Minibinder variants against a Terrabacteria group N-acetyltransferase

A binder at this site has to cover a largely helical patch of leucine, alanine, valine and methionine side chains while accommodating the glutamates, asparagines and lysine around it. Burying the nonpolar surface is favorable, but stripping water from the polar rim is costly unless those groups find new partners. The target was an N-acetyltransferase from the Terrabacteria group, and the binder was a helical miniprotein of 74 residues. All structures and binding outcomes here were computed from models of the complex rather than measured.

Target sequence: MHETVLTITSMETLEEALAFKTLNEEWIARIFTIEEADRVILDNPVENIMNRGGDVLIARDSDSIVGCVALVPTGAGVFELSKMSVTPELRGRGYGRKIIHAAINHARGLGATSLFLGSSTKLPNAVHLYESVGFKHVPVEQIRPMPYVRADVFMDMELVNTKTIFFKSQ

Starting binder sequence: MSWEEEAAELLKELNRLAKAYGGPFAKVWADFLRIMVEVFEAGEFVEERARAILEEHKRKLAEARREHARERGQ

Co-folded model of the target and the binder:
């Protein structure tokens, strides 16, 4: 039995940048159409995410890149969880859950107080996964501006909780 | 040292400097990664082109280091 240990770290290498782009272009082009907002993020994630205080996380099983996710800052401590993908051959094996948990933890480290995302009714497995880790659907009257025409499911998660470390007999 | 190894070392150094200091290093980091992705996807990486890109971005890094030093010296 293969025990999977994912290493999930910030994007640093050319291979990782190429994987971030190609892994996301695969599902976007297959199910939807690549939008201008996708090209902005996927063609230059350093300028449009990382230099603005966000990050791109790359998941590896040993030396193989198996998935990715972006944390895009939108101001006031709010980050968009975006561009989540798992390599097609490995979908359905729990990698997405591990990547989302790592993204949530990393976002707290970046100072995020909440996450939001736009997904689609055409991506029911993704929507179910987000529900299972604690994202909540956003009522239509409270939807944040979203850059993607394809998005018709909107969810968010509060990251600030009462367990935040604070002076208390440490 | 192969151009692949030199590119990896330059990208690592740019990432470190951009994270530590921002400013001109962050710009060079973004520019280098963008053009490397663009040229790799176009299938245009030959050694001469790769070394030209490396030399240009080593020069940009040197300029960024001089700019950073002037700002510190104020």
């Amino acid at each position: 039995m293969h025990e999977t240990v994912l290493t999930i770290t910030s994007m640093e290498t050319l291979e990782e940048a190429l994987a971030f782009k190609t892994l996301n272009e695969e599902w976007i082009a297959r199910i939807f159409t690549i939008e201008e907002a996708d090209r902005v993020i996927l063609d230059n994630p350093v300028e449009n995410i990382m230099n603005r205080g966000g990050d791109v996380l790359i998941a590896r099983d040993s030396d193989s890149i198996v998935g990715c996710v972006a944390l895009v800052p939108t101001g006031a401590g709010v980050f968009e969880l975006s561009k989540m993908s798992v390599t097609p051959e490995l979908r359905g094996r729990g990698y997405g859950r591990k990547i989302i948990h790592a993204a949530i933890n990393h976002a707290r480290g970046l100072g995020a107080t909440s996450l939001f995302l736009g997904s689609s009714t055409k991506l029911p497995n993704a929507v179910h996964l987000y529900e299972s880790v604690g994202f909540k659907h956003v009522p239509v009257e409270q939807i944040r501006p979203m850059p993607y025409v394809r998005a018709d499911v909107f969810m968010d998660m509060e990251l600030v909780n009462t367990k935040t470390i604070f002076f208390k007999s440490q | 040292m192969s151009w692949e190894e030199e590119a990896a070392e330059l990208l690592k150094e740019l990432n470190r400097l951009a994270k530590a200091y921002g400013g001109p290093f962050a710009k060079v980091w973004a520019d280098f990664l963008r053009i490397m992705v663009e040229v790799f996807e176009a299938g245009e990486f030959v050694e001469e082109r790769a070394r030209a890109i490396l030399e240009e971005h080593k020069r940009k890094l040197a300029e960024a280091r001089r700019e950073h030093a002037r700002e510190r010296g104020q």

The starting binder engaged the target mainly through its second helix, from Ala26 to Glu41, with Leu11 contributing from the first. Each mutant was made from, and compared with, the best design up to that point, called the baseline.

W29Y was predicted to weaken binding. Trp29, on the binder's second helix, had rested against target Val46 and Met50, and with tyrosine there the complex could not be modelled reliably. The smaller, more polar ring may have covered this nonpolar pair less well.

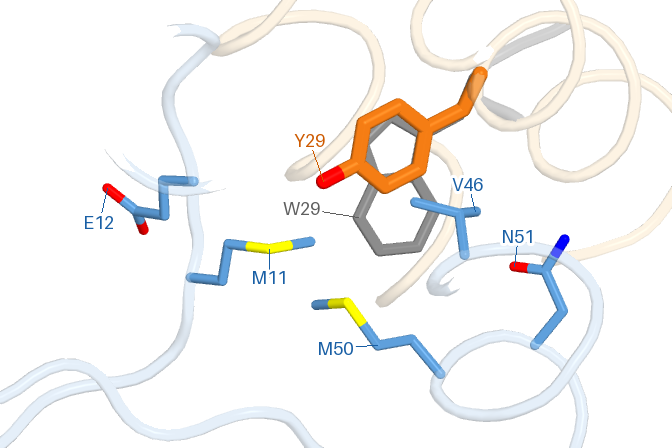
W29Y near target Val46, Met50 and Asn51, with the old side chain in gray, the new one in orange and target residues in blue. Here and below, any dashes link polar atoms that lie close in one sampled model; the text follows the consensus of the predictions, so the two can differ.

A30W gave a far poorer predicted binder. The methyl group of binder Ala30 had sat against target Val46 and Glu47, and the mutant had no dependable placement on the target. The helix probably lay too close to the surface here to admit an indole.

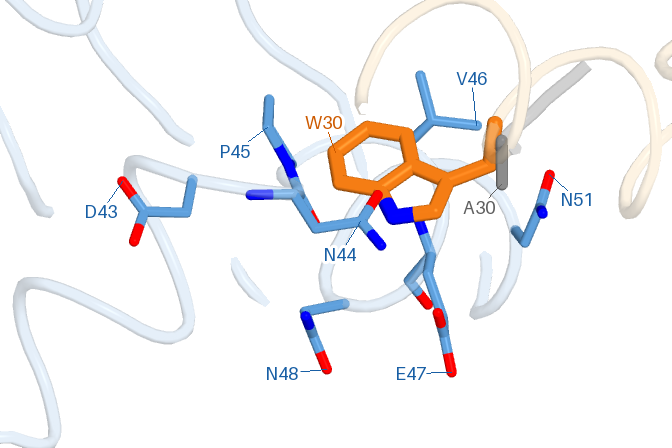
A30W laid onto the baseline's pose, with target residues including Val46 and Glu47.

Predicted binding fell sharply with R34I. Binder Arg34 had lain against Asn44 in a target loop. A short, branched hydrocarbon plausibly suited that polar neighbor less than a long, flexible arginine, although the mutant's model was too uncertain to show its contacts.

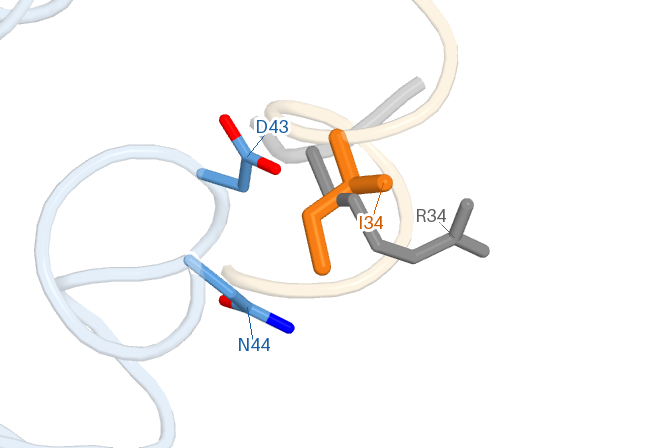
R34I laid onto the baseline's pose, beside target Asp43 and Asn44.

V37D was predicted to weaken binding greatly. Binder Val37 had touched target Leu14 and Leu18, and no trustworthy complex emerged with aspartate in its place. The likely cost was burying a carboxylate among leucines, whose side chains offer neither hydrogen bonds nor a countercharge.

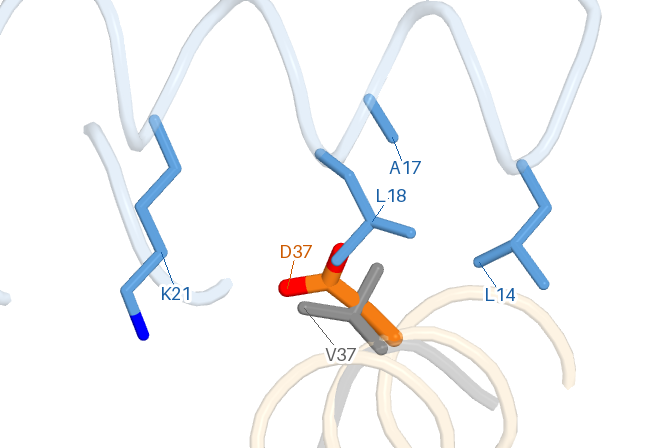
V37D laid onto the baseline's pose, among target Leu14, Ala17, Leu18 and Lys21.

L33M made a better predicted binder and became the baseline. Binder Leu33, in the middle of the interface, had contacted target Leu14, Ala17 and Val46, and methionine kept these while also reaching Thr13. Nearby, binder Glu41 gained contact with target Leu18, while binder Val37 lost touch with target Leu14. The unbranched, flexible side chain may have followed the surface more closely.

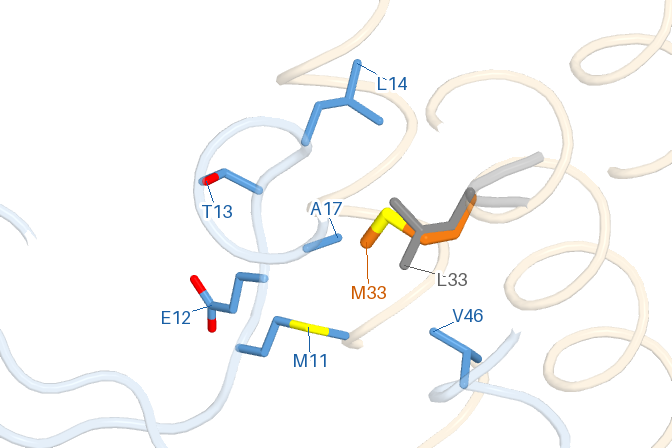
L33M with target residues including Thr13, Leu14, Ala17 and Val46.

N15R strengthened predicted binding by a large margin and was carried forward with L33M. Asn15, on the binder's first helix, had only grazed target Met11 and Glu12. Arginine lay along Glu12, formed a salt bridge with it, and made hydrogen bonds to target Ser10 and the backbone of Met11. Its length and positive charge appeared to suit an acidic loop that asparagine could scarcely reach.

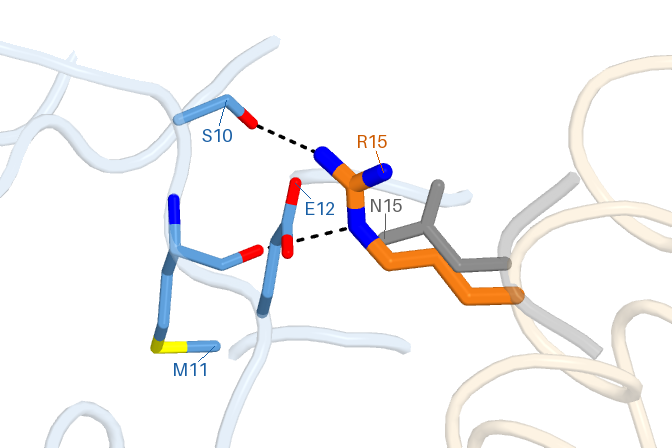
N15R beside target Ser10, Met11 and Glu12.

The V37Y mutant was a much poorer predicted binder. Binder Val37 had contacted only target Leu18 in this baseline, whereas tyrosine met Leu14, Ala17, Leu18, Lys21, Asp43 and Pro45 and hydrogen bonded to the target backbone at Ala17 and Leu42. These added contacts did not explain the loss, though the large ring may have crowded a space better fitted to valine.

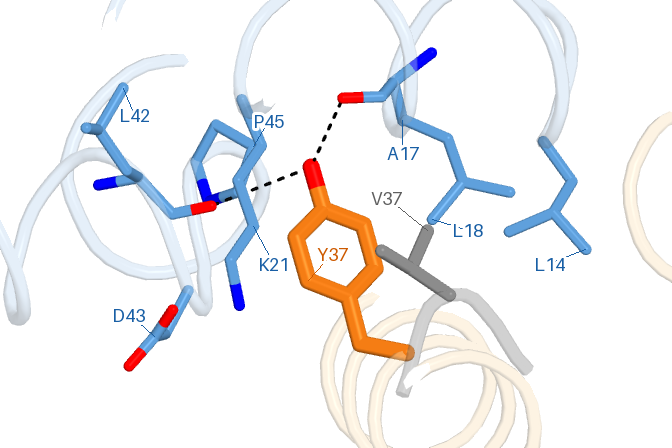
V37Y among target Leu14, Ala17, Leu18, Lys21, Leu42, Asp43 and Pro45.

With R34V, modelled binding weakened. Valine touched target Asn44 just as binder Arg34 had, so the contacts offered no clear cause. Together with R34I, the result suggested that beta-branched nonpolar residues were ill suited here, perhaps because of the polar surroundings or their lower helix propensity.

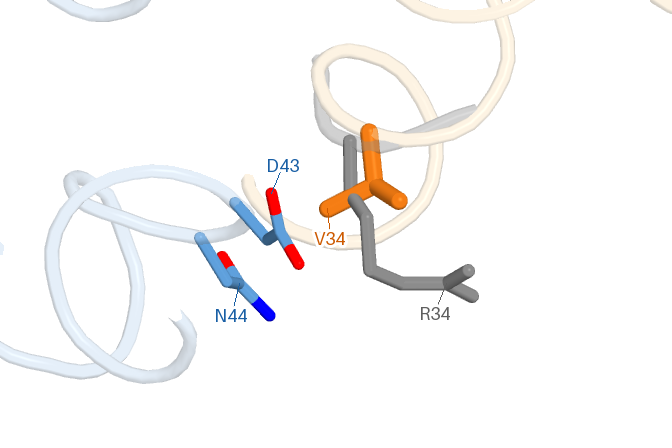
R34V beside target Asp43 and Asn44.

A30Y was predicted to weaken binding severely. Where binder Ala30 had fitted against target Val46 and Glu47, tyrosine left the complex without a reliable arrangement. As with tryptophan, lack of room was the likeliest reason.

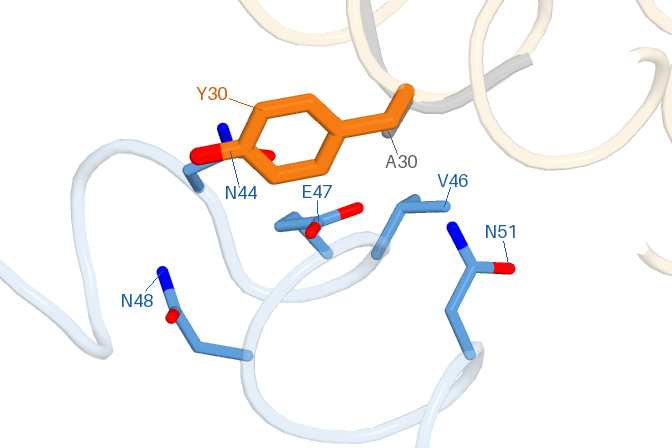
A30Y laid onto the baseline's pose, near target Asn44, Val46, Glu47, Asn48 and Asn51.

F40I yielded a better predicted binder and joined L33M/N15R in the baseline. Binder Phe40, which began against target Leu18, had by this stage settled on Leu14, and isoleucine kept that contact. Binder Arg15 lost its hydrogen bonds to target Ser10 and Met11. The gain was not evident from the contacts, but a compact aliphatic group may have fitted Leu14 better than a ring.

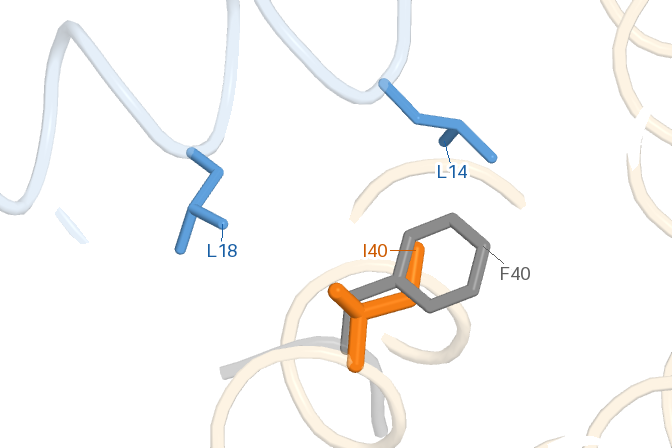
F40I next to target Leu14 and Leu18.

Predicted binding was far weaker with A30R. Arginine retained the contacts of binder Ala30 with target Val46 and Glu47 and added a salt bridge to Glu47, while binder Met33 lost contact with target Thr13. Since tryptophan, tyrosine and arginine all fared badly, small size seemed to matter more here than complementary charge.

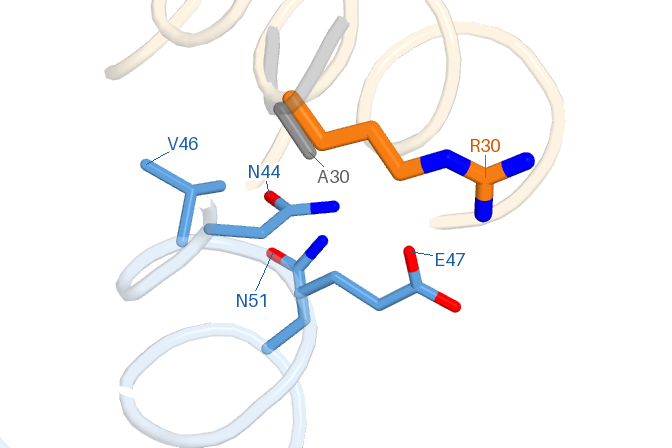
A30R near target Asn44, Val46, Glu47 and Asn51.

E41Q left predicted binding about the same and was not kept. Binder Glu41 had touched target Leu18 and Lys21, forming a salt bridge with the lysine but sitting near the like charge of Glu25. Glutamine kept both contacts and hydrogen bonded to Lys21 and Glu25, and binder Val37 gained contact with target Ala17. Relief of the repulsion may have roughly offset the lost salt bridge.

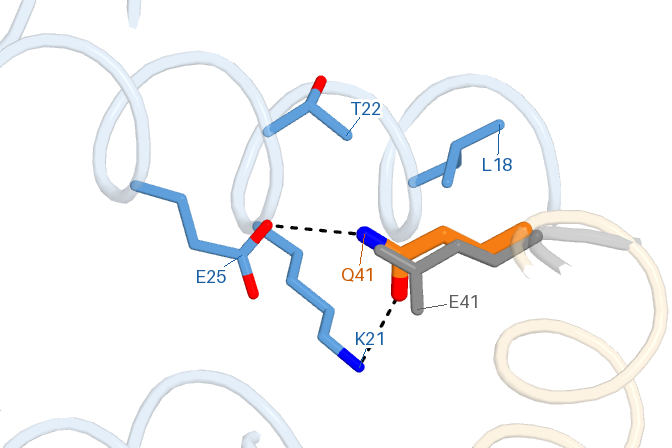
E41Q with target Leu18, Lys21, Thr22 and Glu25.

M36L produced a far poorer predicted binder. Leucine still touched target Leu14, as binder Met36 had, but binder Leu11 and Met33 both lost target Thr13, and binder Ile40 moved from target Leu14 to Leu18. Binder Arg15 regained its hydrogen bonds to target Ser10 and Met11, evidently without compensating. The branched side chain may have disturbed the packing around Leu14.

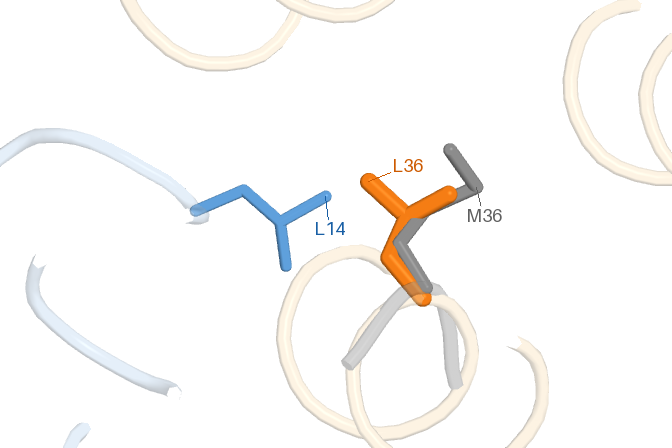
M36L beside target Leu14.

M36F was also predicted to weaken binding greatly. Phenylalanine preserved the contact of binder Met36 with target Leu14, and no other contacts changed, leaving the loss unexplained. Both substitutions at this position were consistent with a need for methionine's slender, flexible shape.

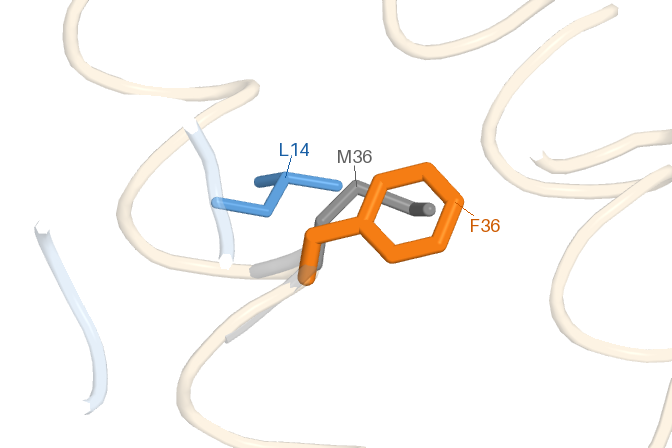
M36F beside target Leu14.

W29Y, made this time on L33M/N15R/F40I, had little effect on predicted binding, and tryptophan stayed. Binder Trp29 had contacted target Val46, Met50 and Asn51, whereas tyrosine reached only Val46. Binder Arg15 gained a hydrogen bond to the backbone of target Glu12, and binder Met33 lost target Thr13. A mutation that had hurt the starting design was perhaps tolerated because the rest of the interface was now better anchored.

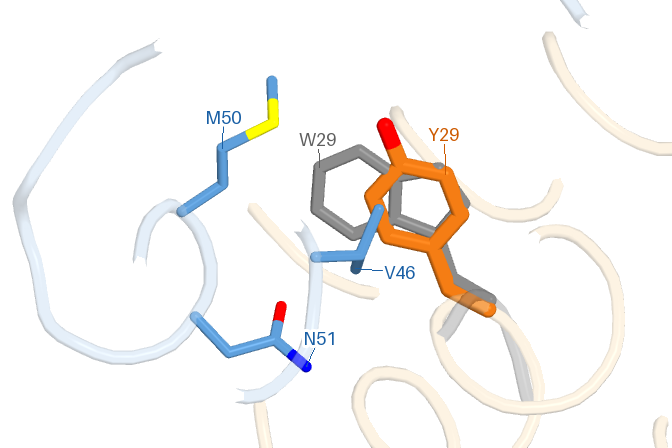
W29Y near target Val46, Met50 and Asn51.

The best design overall was L33M/N15R/F40I, a far better predicted binder than the start, with a confidently modelled interface.

Final binder sequence: MSWEEEAAELLKELRRLAKAYGGPFAKVWADFMRIMVEVIEAGEFVEERARAILEEHKRKLAEARREHARERGQ

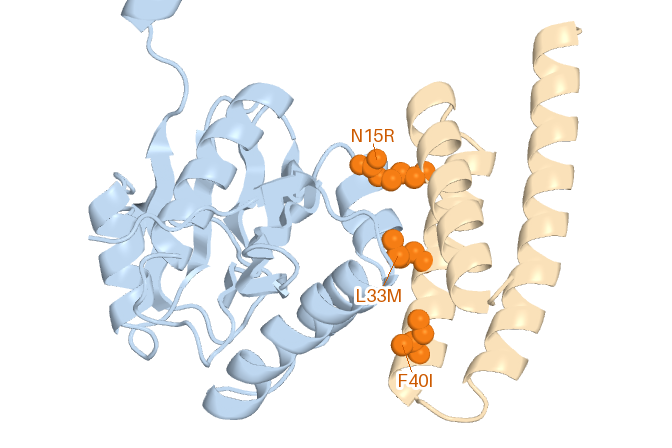
The final complex, with the target in pale blue, the binder in pale orange and the side chains changed by L33M/N15R/F40I as orange spheres.

For this target, the predictions favored a nonpolar helical face with closely fitted side chains: flexible methionines at binder positions 33 and 36 and isoleucine at 40 around target Leu14, and valine at 37 against target Leu18. Toward target Val46 and Met50, they favored a small alanine at binder position 30 and an aromatic residue at 29, where tryptophan was the safer choice. At the polar rim, arginine was preferred at binder position 15, paired with target Glu12, and at 34, beside target Asn44, while position 41 accepted glutamate or glutamine opposite target Lys21. The models argued against bulky residues at binder position 30, beta-branched ones at 34, leucine or phenylalanine at 36, and a carboxylate or large ring at 37, even where the replacement added contacts.